Fitting a minibinder to a thioesterase domain-containing protein

This site poses a mixed chemical problem. An exposed strand offers backbone hydrogen bonds, a neighbouring helix offers leucine and small alanines, and charged side chains surround both. A binder must cover the nonpolar surface while finding partners for the polar groups it buries.

Target: MTFREPVDLAALNAASRDTLIEHLGIVFTEAGDDWLRATMPVDARTRQPYGLLHGGASVVLAETLGSSAGNLCVDMSTQICVGLEINANHLRAATQGLVTGTARAVHVGRSTHVWDITIENPAGKRVCVSRLTLAVVARSNG

Starting binder: DDVLEKLLKSDSKSILIRITYGDDIVADITFAKKGKKVKVTGYAYKKDDPKNKVKGTVTGDVDNLKELEKKIFSFFFFFYFLILFYFSSKSQ

A model of the two together, with the target as the first chain:
């Protein structure tokens, strides 16, 4: 099992309060042993000027999923995952409803992680594919 | 129902559903599986006062599916009633 413990979705959502995650309406909804899932609405919070889901909002969802999944793999009392690089390809427009992102582990190393994120519309069609590289760094206790 | 079936028949280990009551109360209900045990945990709070929350939980065993389903039904019944009692009594 890649995650250290069974995922506590309520705790992830509680930790998201008063952050960008909550502001965009992102909700963590499902998890397995090595994957994490969340939804994000397509509405005024996440639309770009022409009424489509903003590509940057998709990147926030992808970064959120990958970073949260990475931190579920480390001892957060001594370590934290920080983003190094994210890339994204925006494959399909979305105009309404919820998109669903799923982060799956590609590599969970001692010092680096690689996570794949796929974002889909309600019909299950790909809206965005993303890859996130994380660095595992020592956490300041202070 | 569909959430319990998905949890038991897929590689999902945890599923959250979010229920809203009116425009201001959120209930997050998490179904989690570990081995033969299923745990259902609910948190409910007002959107504008999320620190003031109520929690409920129930645990059952997949080897006794009827009893597990009864426990889950009872959980939703009591948790809904707890939400009404706790947040309704806070008016003025």
């Amino acid at each position: 099992m890649t995650f250290r413990e069974p995922v506590d979705l309520a705790a992830l959502n509680a930790a998201s309060r008063d952050t960008l995650i909550e502001h965009l309406g992102i909700v963590f909804t499902e998890a397995g042993d090595d994957w994490l899932r969340a939804t994000m609405p397509v509405d005024a919070r996440t639309r770009q000027p022409y009424g489509l889901l903003h590509g940057g909002a998709s990147v926030v969802l992808a970064e959120t999923l990958g970073s949260s999944a990475g931190n579920l793999c480390v001892d957060m009392s001594t370590q934290i995952c920080v983003g190094l690089e994210i890339n994204a390809n925006h494959l399909r427009a979305a105009t309404q409803g919820l998109v669903t992102g799923t982060a799956r582990a590609v590599h969970v190393g001692r010092s680096t992680h690689v996570w794949d994120i796929t974002i889909e519309n309600p019909a299950g069609k790909r809206v965005c594919v993303s890859r996130l590289t994380l660095a595992v760094v020592a956490r300041s206790n202070g | 129902d569909d959430v319990l079936e998905k949890l038991l028949k897929s590689d999902s280990k945890s599923i959250l559903i979010r229920i809203t009551y009116g425009d201001d109360i959120v209930a997050d209900i998490t179904f989690a599986k570990k081995g033969k045990k299923v745990k259902v945990t609910g948190y409910a709070y007002k959107k504008d006062d999320p620190k003031n929350k109520v929690k409920g939980t129930v645990t059952g065993d997949v080897d006794n599916l009827k009893e597990l389903e009864k426990k889950i039904f009872s959980f939703f019944f009591f948790f809904y009633f707890l939400i009404l009692f706790y947040f309704s009594s806070k008016s003025q």

The binder's first strand pairs with the backbone of target T29 and A31. Nothing here is measured: the structures are modelled, and each mutation's effect is inferred from those models. Each step mutates the baseline, the best design so far. Target residues are always labelled as such; all others are the binder's.

1. Loop residue S12 hydrogen-bonds to target E30 and rests against target W35, while first-strand R18 lies on target V27. What does S12I/R18K do to binding? Prediction: it weakens binding. I12 keeps only the tryptophan contact, and K18 hardly reaches the valine. Losing the serine hydroxyl may matter, though either mutation could be responsible.

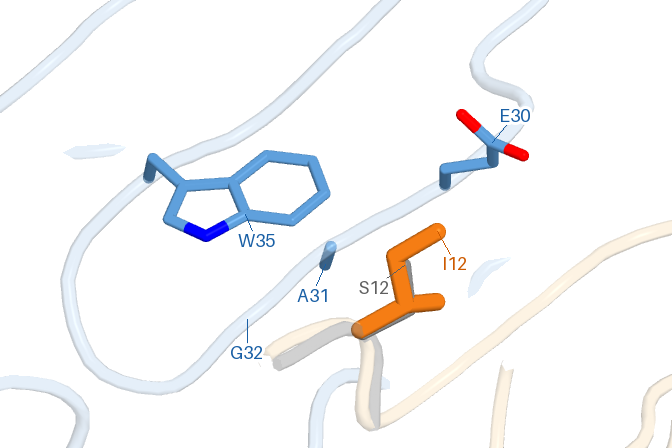
S12I beside target E30, A31, G32 and W35, with the old side chain gray, the new one orange and target residues blue. Throughout, dashed lines are the polar contacts of just the one model drawn; the text follows the consensus of the predictions, so the two can differ.

2. Y43, on the third strand, lies against target A10. Does Y43V weaken or strengthen binding? Prediction: it weakens it greatly. No reliable bound arrangement emerges. A short, branched, nonpolar side chain may be a poor way to reach this helix.

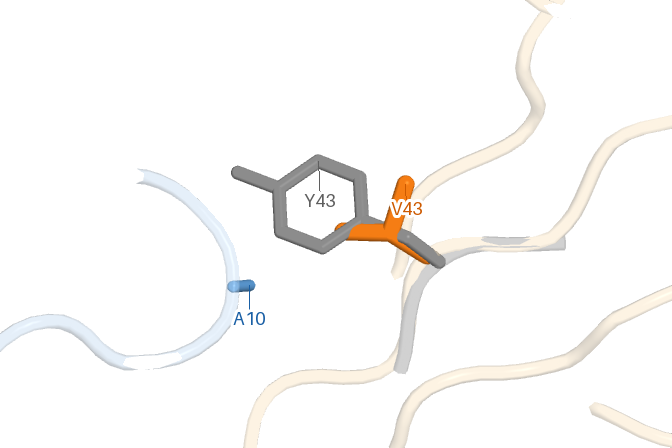
Y43V beside target A10.

3. Second-strand T30 grazes target A10, and loop residue K53 has no consistent partner. Is binding diminished in T30N/K53Y? Prediction: no, it is enhanced, and this becomes the baseline. N30 hydrogen-bonds to the backbone of target V7 and L9 and nestles against target D8 and L9; Y53 only brushes target R17. Elsewhere, S14 meets target V7, D28 meets target A10, and K34 forms a salt bridge with target E5. An amide satisfying exposed backbone is a plausible explanation, but the pair shares the credit.

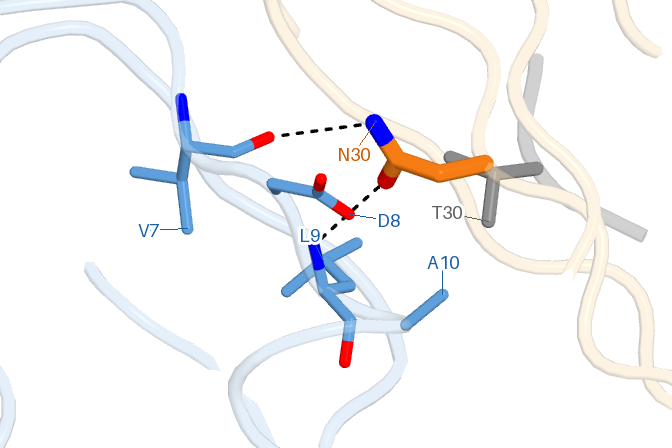
T30N beside target V7, D8, L9 and A10.

4. First-strand L16 covers target L9, A10 and T29, and N30 holds the target's backbone. What does L16T/N30T do to binding? Prediction: it weakens binding sharply. The model finds no convincing complex, perhaps because nonpolar cover and the amide are removed together.

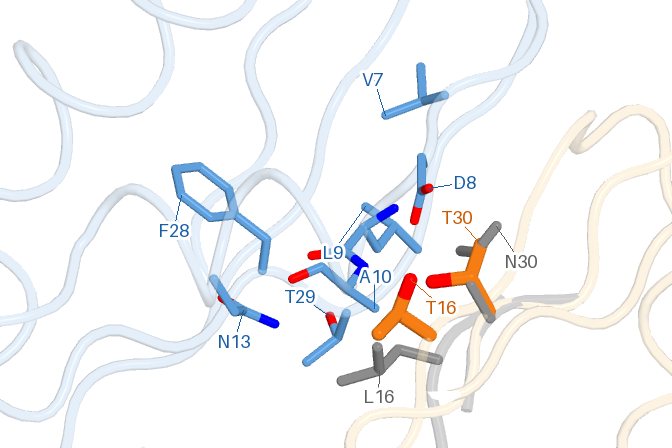
L16T/N30T overlaid on the earlier pose, near target V7, L9, A10 and T29.

5. First-strand S14 sits against target V7 and L9, hydrogen-bonding to the former's backbone; second-strand D28 touches target A10. Does S14D/D28N weaken or strengthen binding? Prediction: it weakens it severely, leaving the binder's placement uncertain. Burying a carboxylate among nonpolar side chains is probably costly, although D28N may contribute.

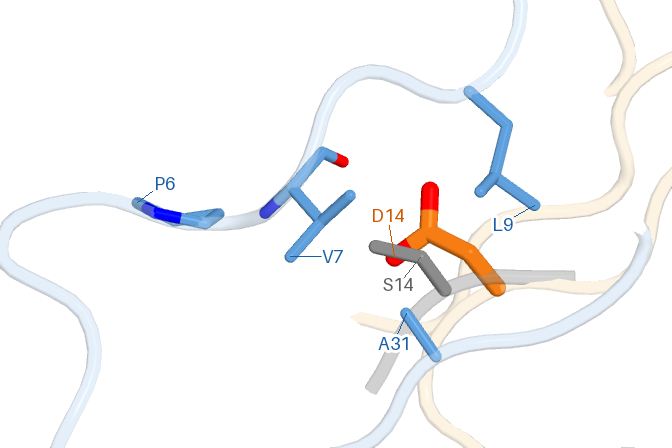
S14D beside target P6, V7, L9 and A31.

6. Loop residue D11 hydrogen-bonds to target W35. K13, on the first strand, pairs with the backbone of target A31 and lies over target G32 and D33. Is binding diminished in D11E/K13R? Prediction: no, it is about the same, and the baseline stays. R13 keeps those contacts and adds a salt bridge to target D33, while E11 only skims the tryptophan. Gain and loss may cancel.

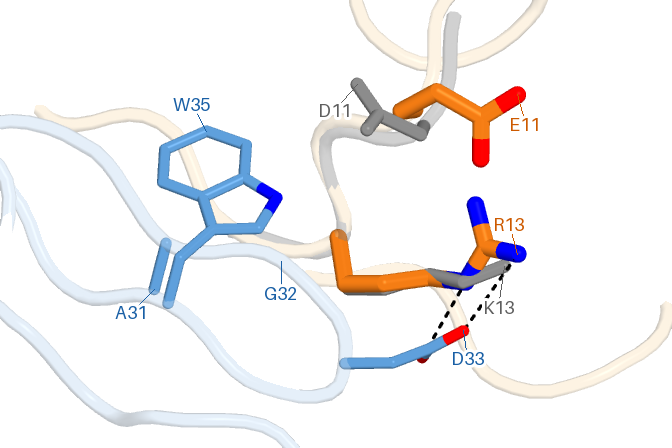
D11E/K13R beside target A31, G32, D33 and W35.

7. K6, in the first helix, forms a salt bridge with target E30, and R18 rests on target V27. What does K6E/R18L do to binding? Prediction: it weakens binding substantially. E6 puts like charges together, and L18 finds no lasting contact. K13 takes up target E30, but S12 loses it, and D11 no longer packs against target W35. Repulsion is a likely contributor.

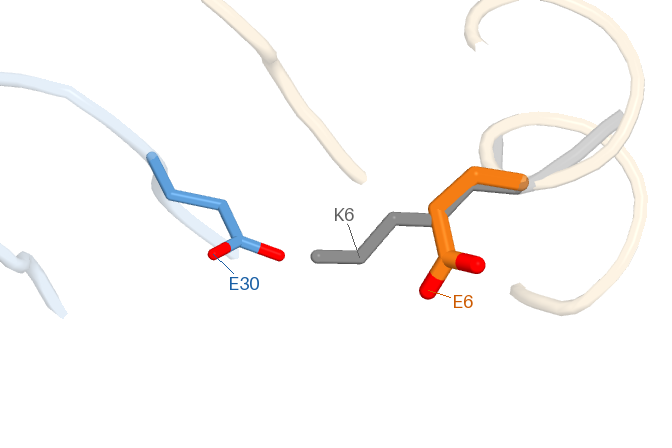
K6E beside target E30.

8. Second-strand K34 bridges to target E5 and touches target P6; Y43 covers target A10 and A11. Does K34A/Y43N weaken or strengthen binding? Prediction: neither; it is steady, and the baseline stays. Both replacements make only glancing contact, so the salt bridge and ring seem dispensable here. The contacts do not explain why valine fared so badly in step 2, which began from a different baseline.

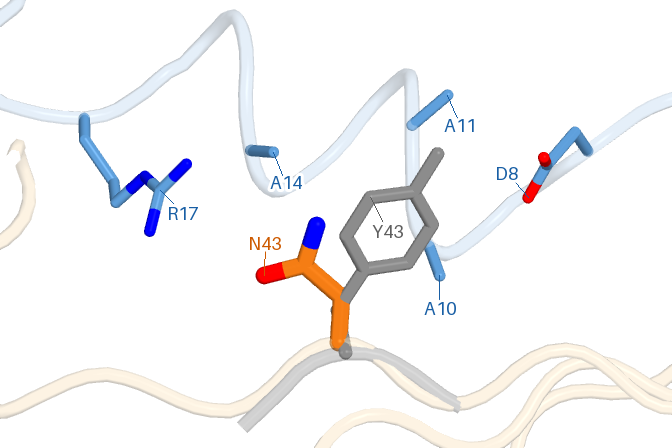
Y43N beside target D8, A10, A11, A14 and R17.

9. Loop residue P50 leans on target R17 and hydrogen-bonds to it through its backbone. Is binding diminished in P50S? Prediction: no, it is enhanced, and the mutation is carried forward. S50 keeps that bond and adds one to target D18. The backbone of D49 now engages target R17, and Y43 reaches target A14. A polar, more flexible residue probably helps the loop settle against this charged patch.

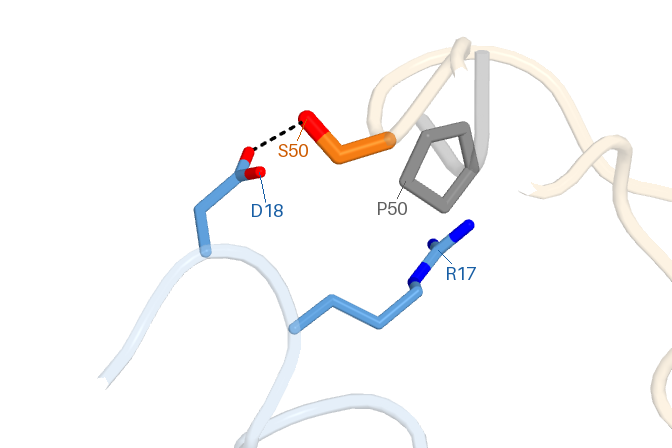
P50S beside target R17 and D18.

10. R18 contacts target V27, and N30 bonds to the backbone of target V7 and L9. What does R18H/N30K do to binding? Prediction: it weakens binding drastically. No dependable pose remains. Lysine cannot both donate and accept hydrogen bonds as asparagine can, though histidine's shorter reach could also matter.

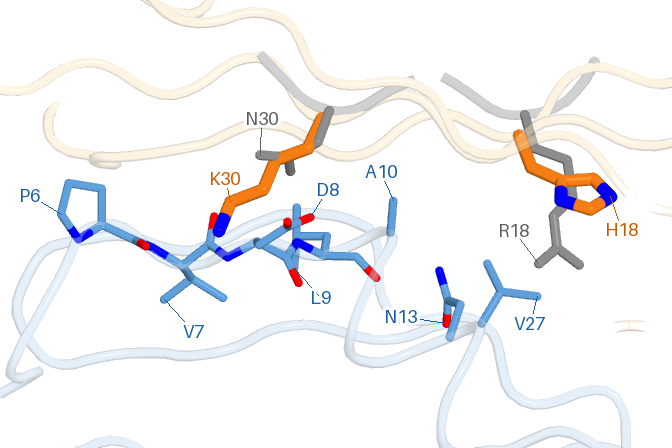
R18H/N30K overlaid on the earlier pose, near target V7, D8, L9 and V27.

11. L16 sits on target L9, A10 and T29, and third-strand Y45 on target R17. Does L16A/Y45H weaken or strengthen binding? Prediction: it weakens it. A16 loses target A10. H45 gains a hydrogen bond to target R17, but D49 and S50 lose theirs, and D11 loses its bond to target W35. Reduced packing and a disturbed loop may both count.

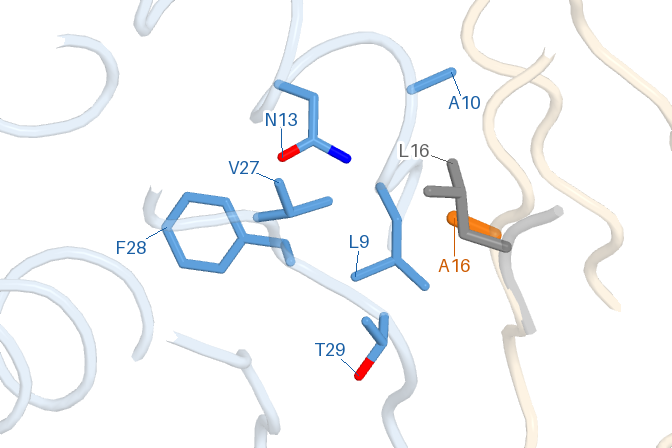
L16A beside target L9, A10 and T29.

12. L16 also pairs with target T29 through its backbone. Is binding diminished in L16G? Prediction: yes. The backbone pairing survives, but the side-chain packing disappears and D11 leaves target W35. New contacts from D28 and N30 do not compensate. This lone mutation suggests that leucine's bulk helps, perhaps by stabilizing the strand as well.

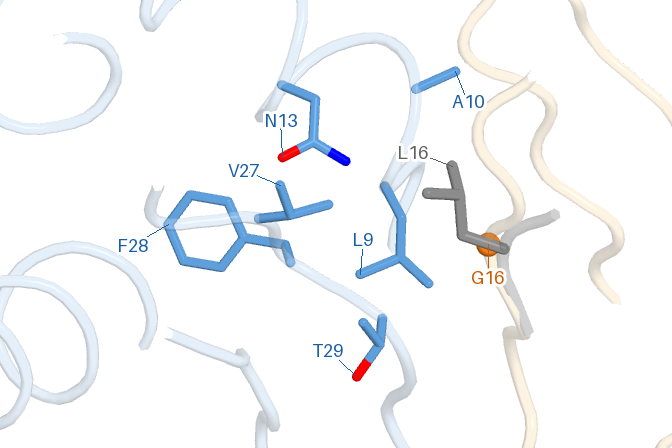
L16G beside target L9, A10 and T29.

13. D28 rests against target A10. What does D28E do to binding? Prediction: it weakens binding considerably. E28 keeps that contact and hydrogen-bonds to target N13, yet packing is lost between N30 and target L9, Y43 and target A14, and Y45 and target R17. The extra methylene may push neighbouring residues out of place.

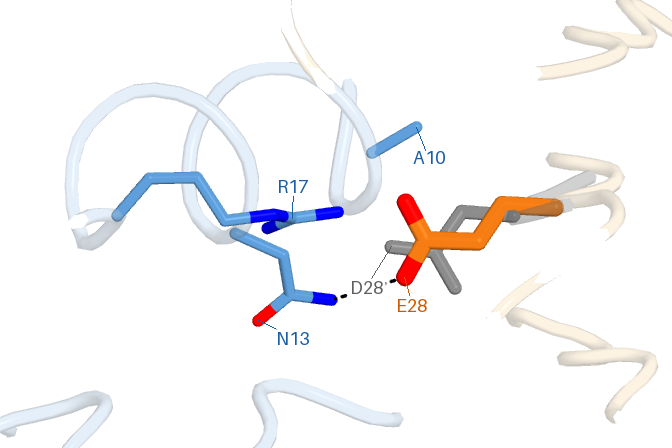
D28E beside target A10, N13 and R17.

14. Neither D2, in the first helix, nor loop residue D48 has a regular target partner. Does D2P/D48G weaken or strengthen binding? Prediction: it strengthens it, giving a new baseline. The backbone of G48 hydrogen-bonds to target E22, while P2 stays clear of the interface. Glycine may free the loop and remove a charge near an acidic patch, but an indirect effect of proline cannot be excluded.

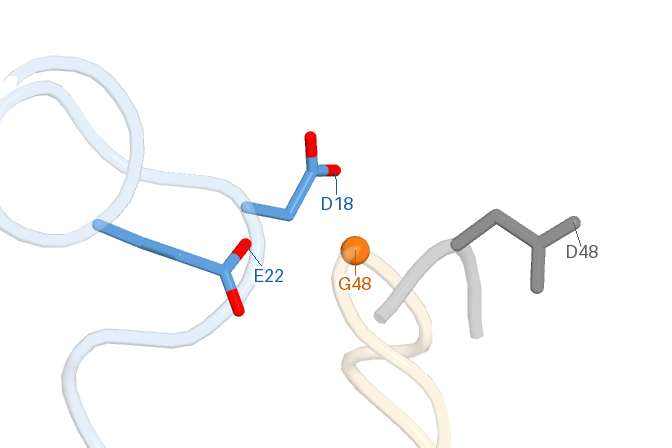
D48G near target D18 and E22, with the old binder overlaid on the new pose.

15. First-strand I15 lies against target E30, and the backbone of S50 bonds to target R17. Is binding diminished in I15H/S50D? Prediction: yes, markedly. The binder shifts, H15 makes only faint contacts, and Y43 and Y45 lose packing on the target helix. D50 sits close to target D18, so repulsion may compound the loss of isoleucine's fit.

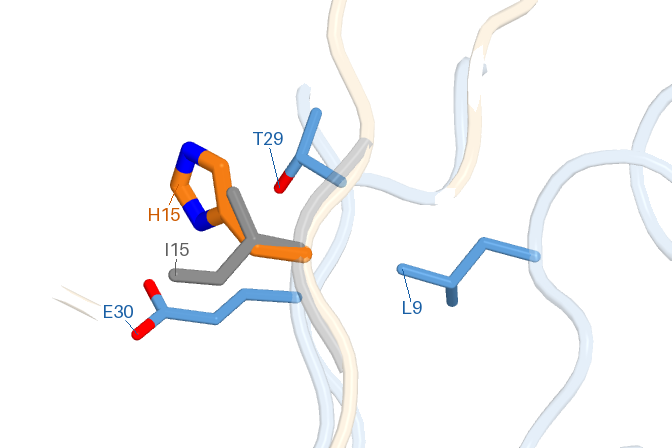
I15H beside target L9, T29 and E30.

16. D11 touches target W35, and S14 is tucked against target V7 and L9. What does D11F/S14T do to binding? Prediction: it weakens binding greatly. The model cannot place the binder with confidence. Position 14 may lack room for another methyl group, or phenylalanine may disrupt the loop.

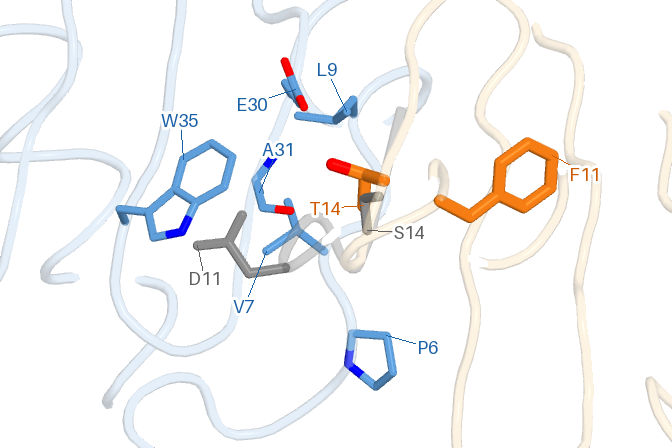
D11F/S14T overlaid on the earlier pose, near target V7, L9, A31 and W35.

17. K13 lies over target G32 and D33, while Y53 brushes target R17. Does K13Y/Y53A weaken or strengthen binding? Prediction: it weakens it sharply, with no trustworthy pose. Losing a positive charge beside aspartate may hurt, or Y53 may matter more than its light contact suggests.

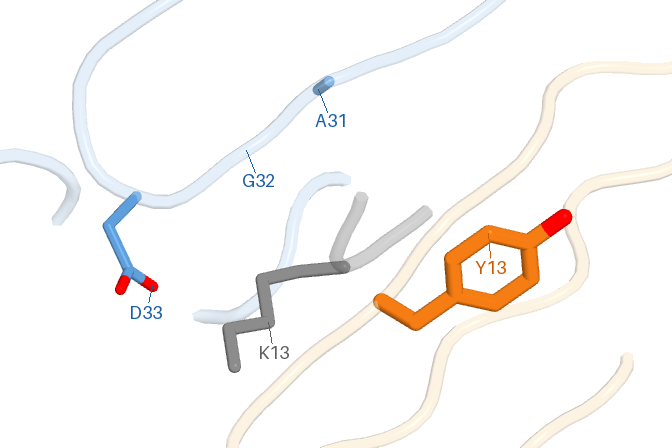
K13Y overlaid on the earlier pose, near target A31, G32 and D33.

The best design comes from step 14 and carries D2P/T30N/D48G/P50S/K53Y. It is predicted to bind far better than the start, with a confidently modelled interface.

Final binder: DPVLEKLLKSDSKSILIRITYGDDIVADINFAKKGKKVKVTGYAYKKGDSKNYVKGTVTGDVDNLKELEKKIFSFFFFFYFLILFYFSSKSQ

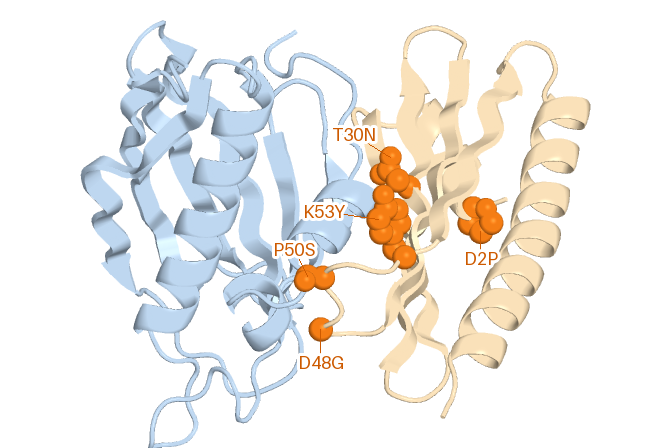
The final complex, with the target pale blue, the binder pale orange and side chains that differ from the start as orange spheres.

What does this target want? The predictions favor a strand paired with target T29 and A31, with nonpolar bulk at position 16 over target L9 and A10. They favor the short D28 against the helix and a flexible, polar loop at 48–50 facing target R17, D18 and E22. Evidence from paired mutations also supports a small S14 and an amide at 30 for the backbone around target V7, K6, S12 and I15 around target E30, a positive residue at 13, and keeping R18.

They disfavor shrinking L16, lengthening D28, valine at 43 and, less certainly, acids at 6, 14 or 50. An added hydrogen bond or salt bridge is no guarantee of better predicted binding, especially when neighbouring contacts are lost.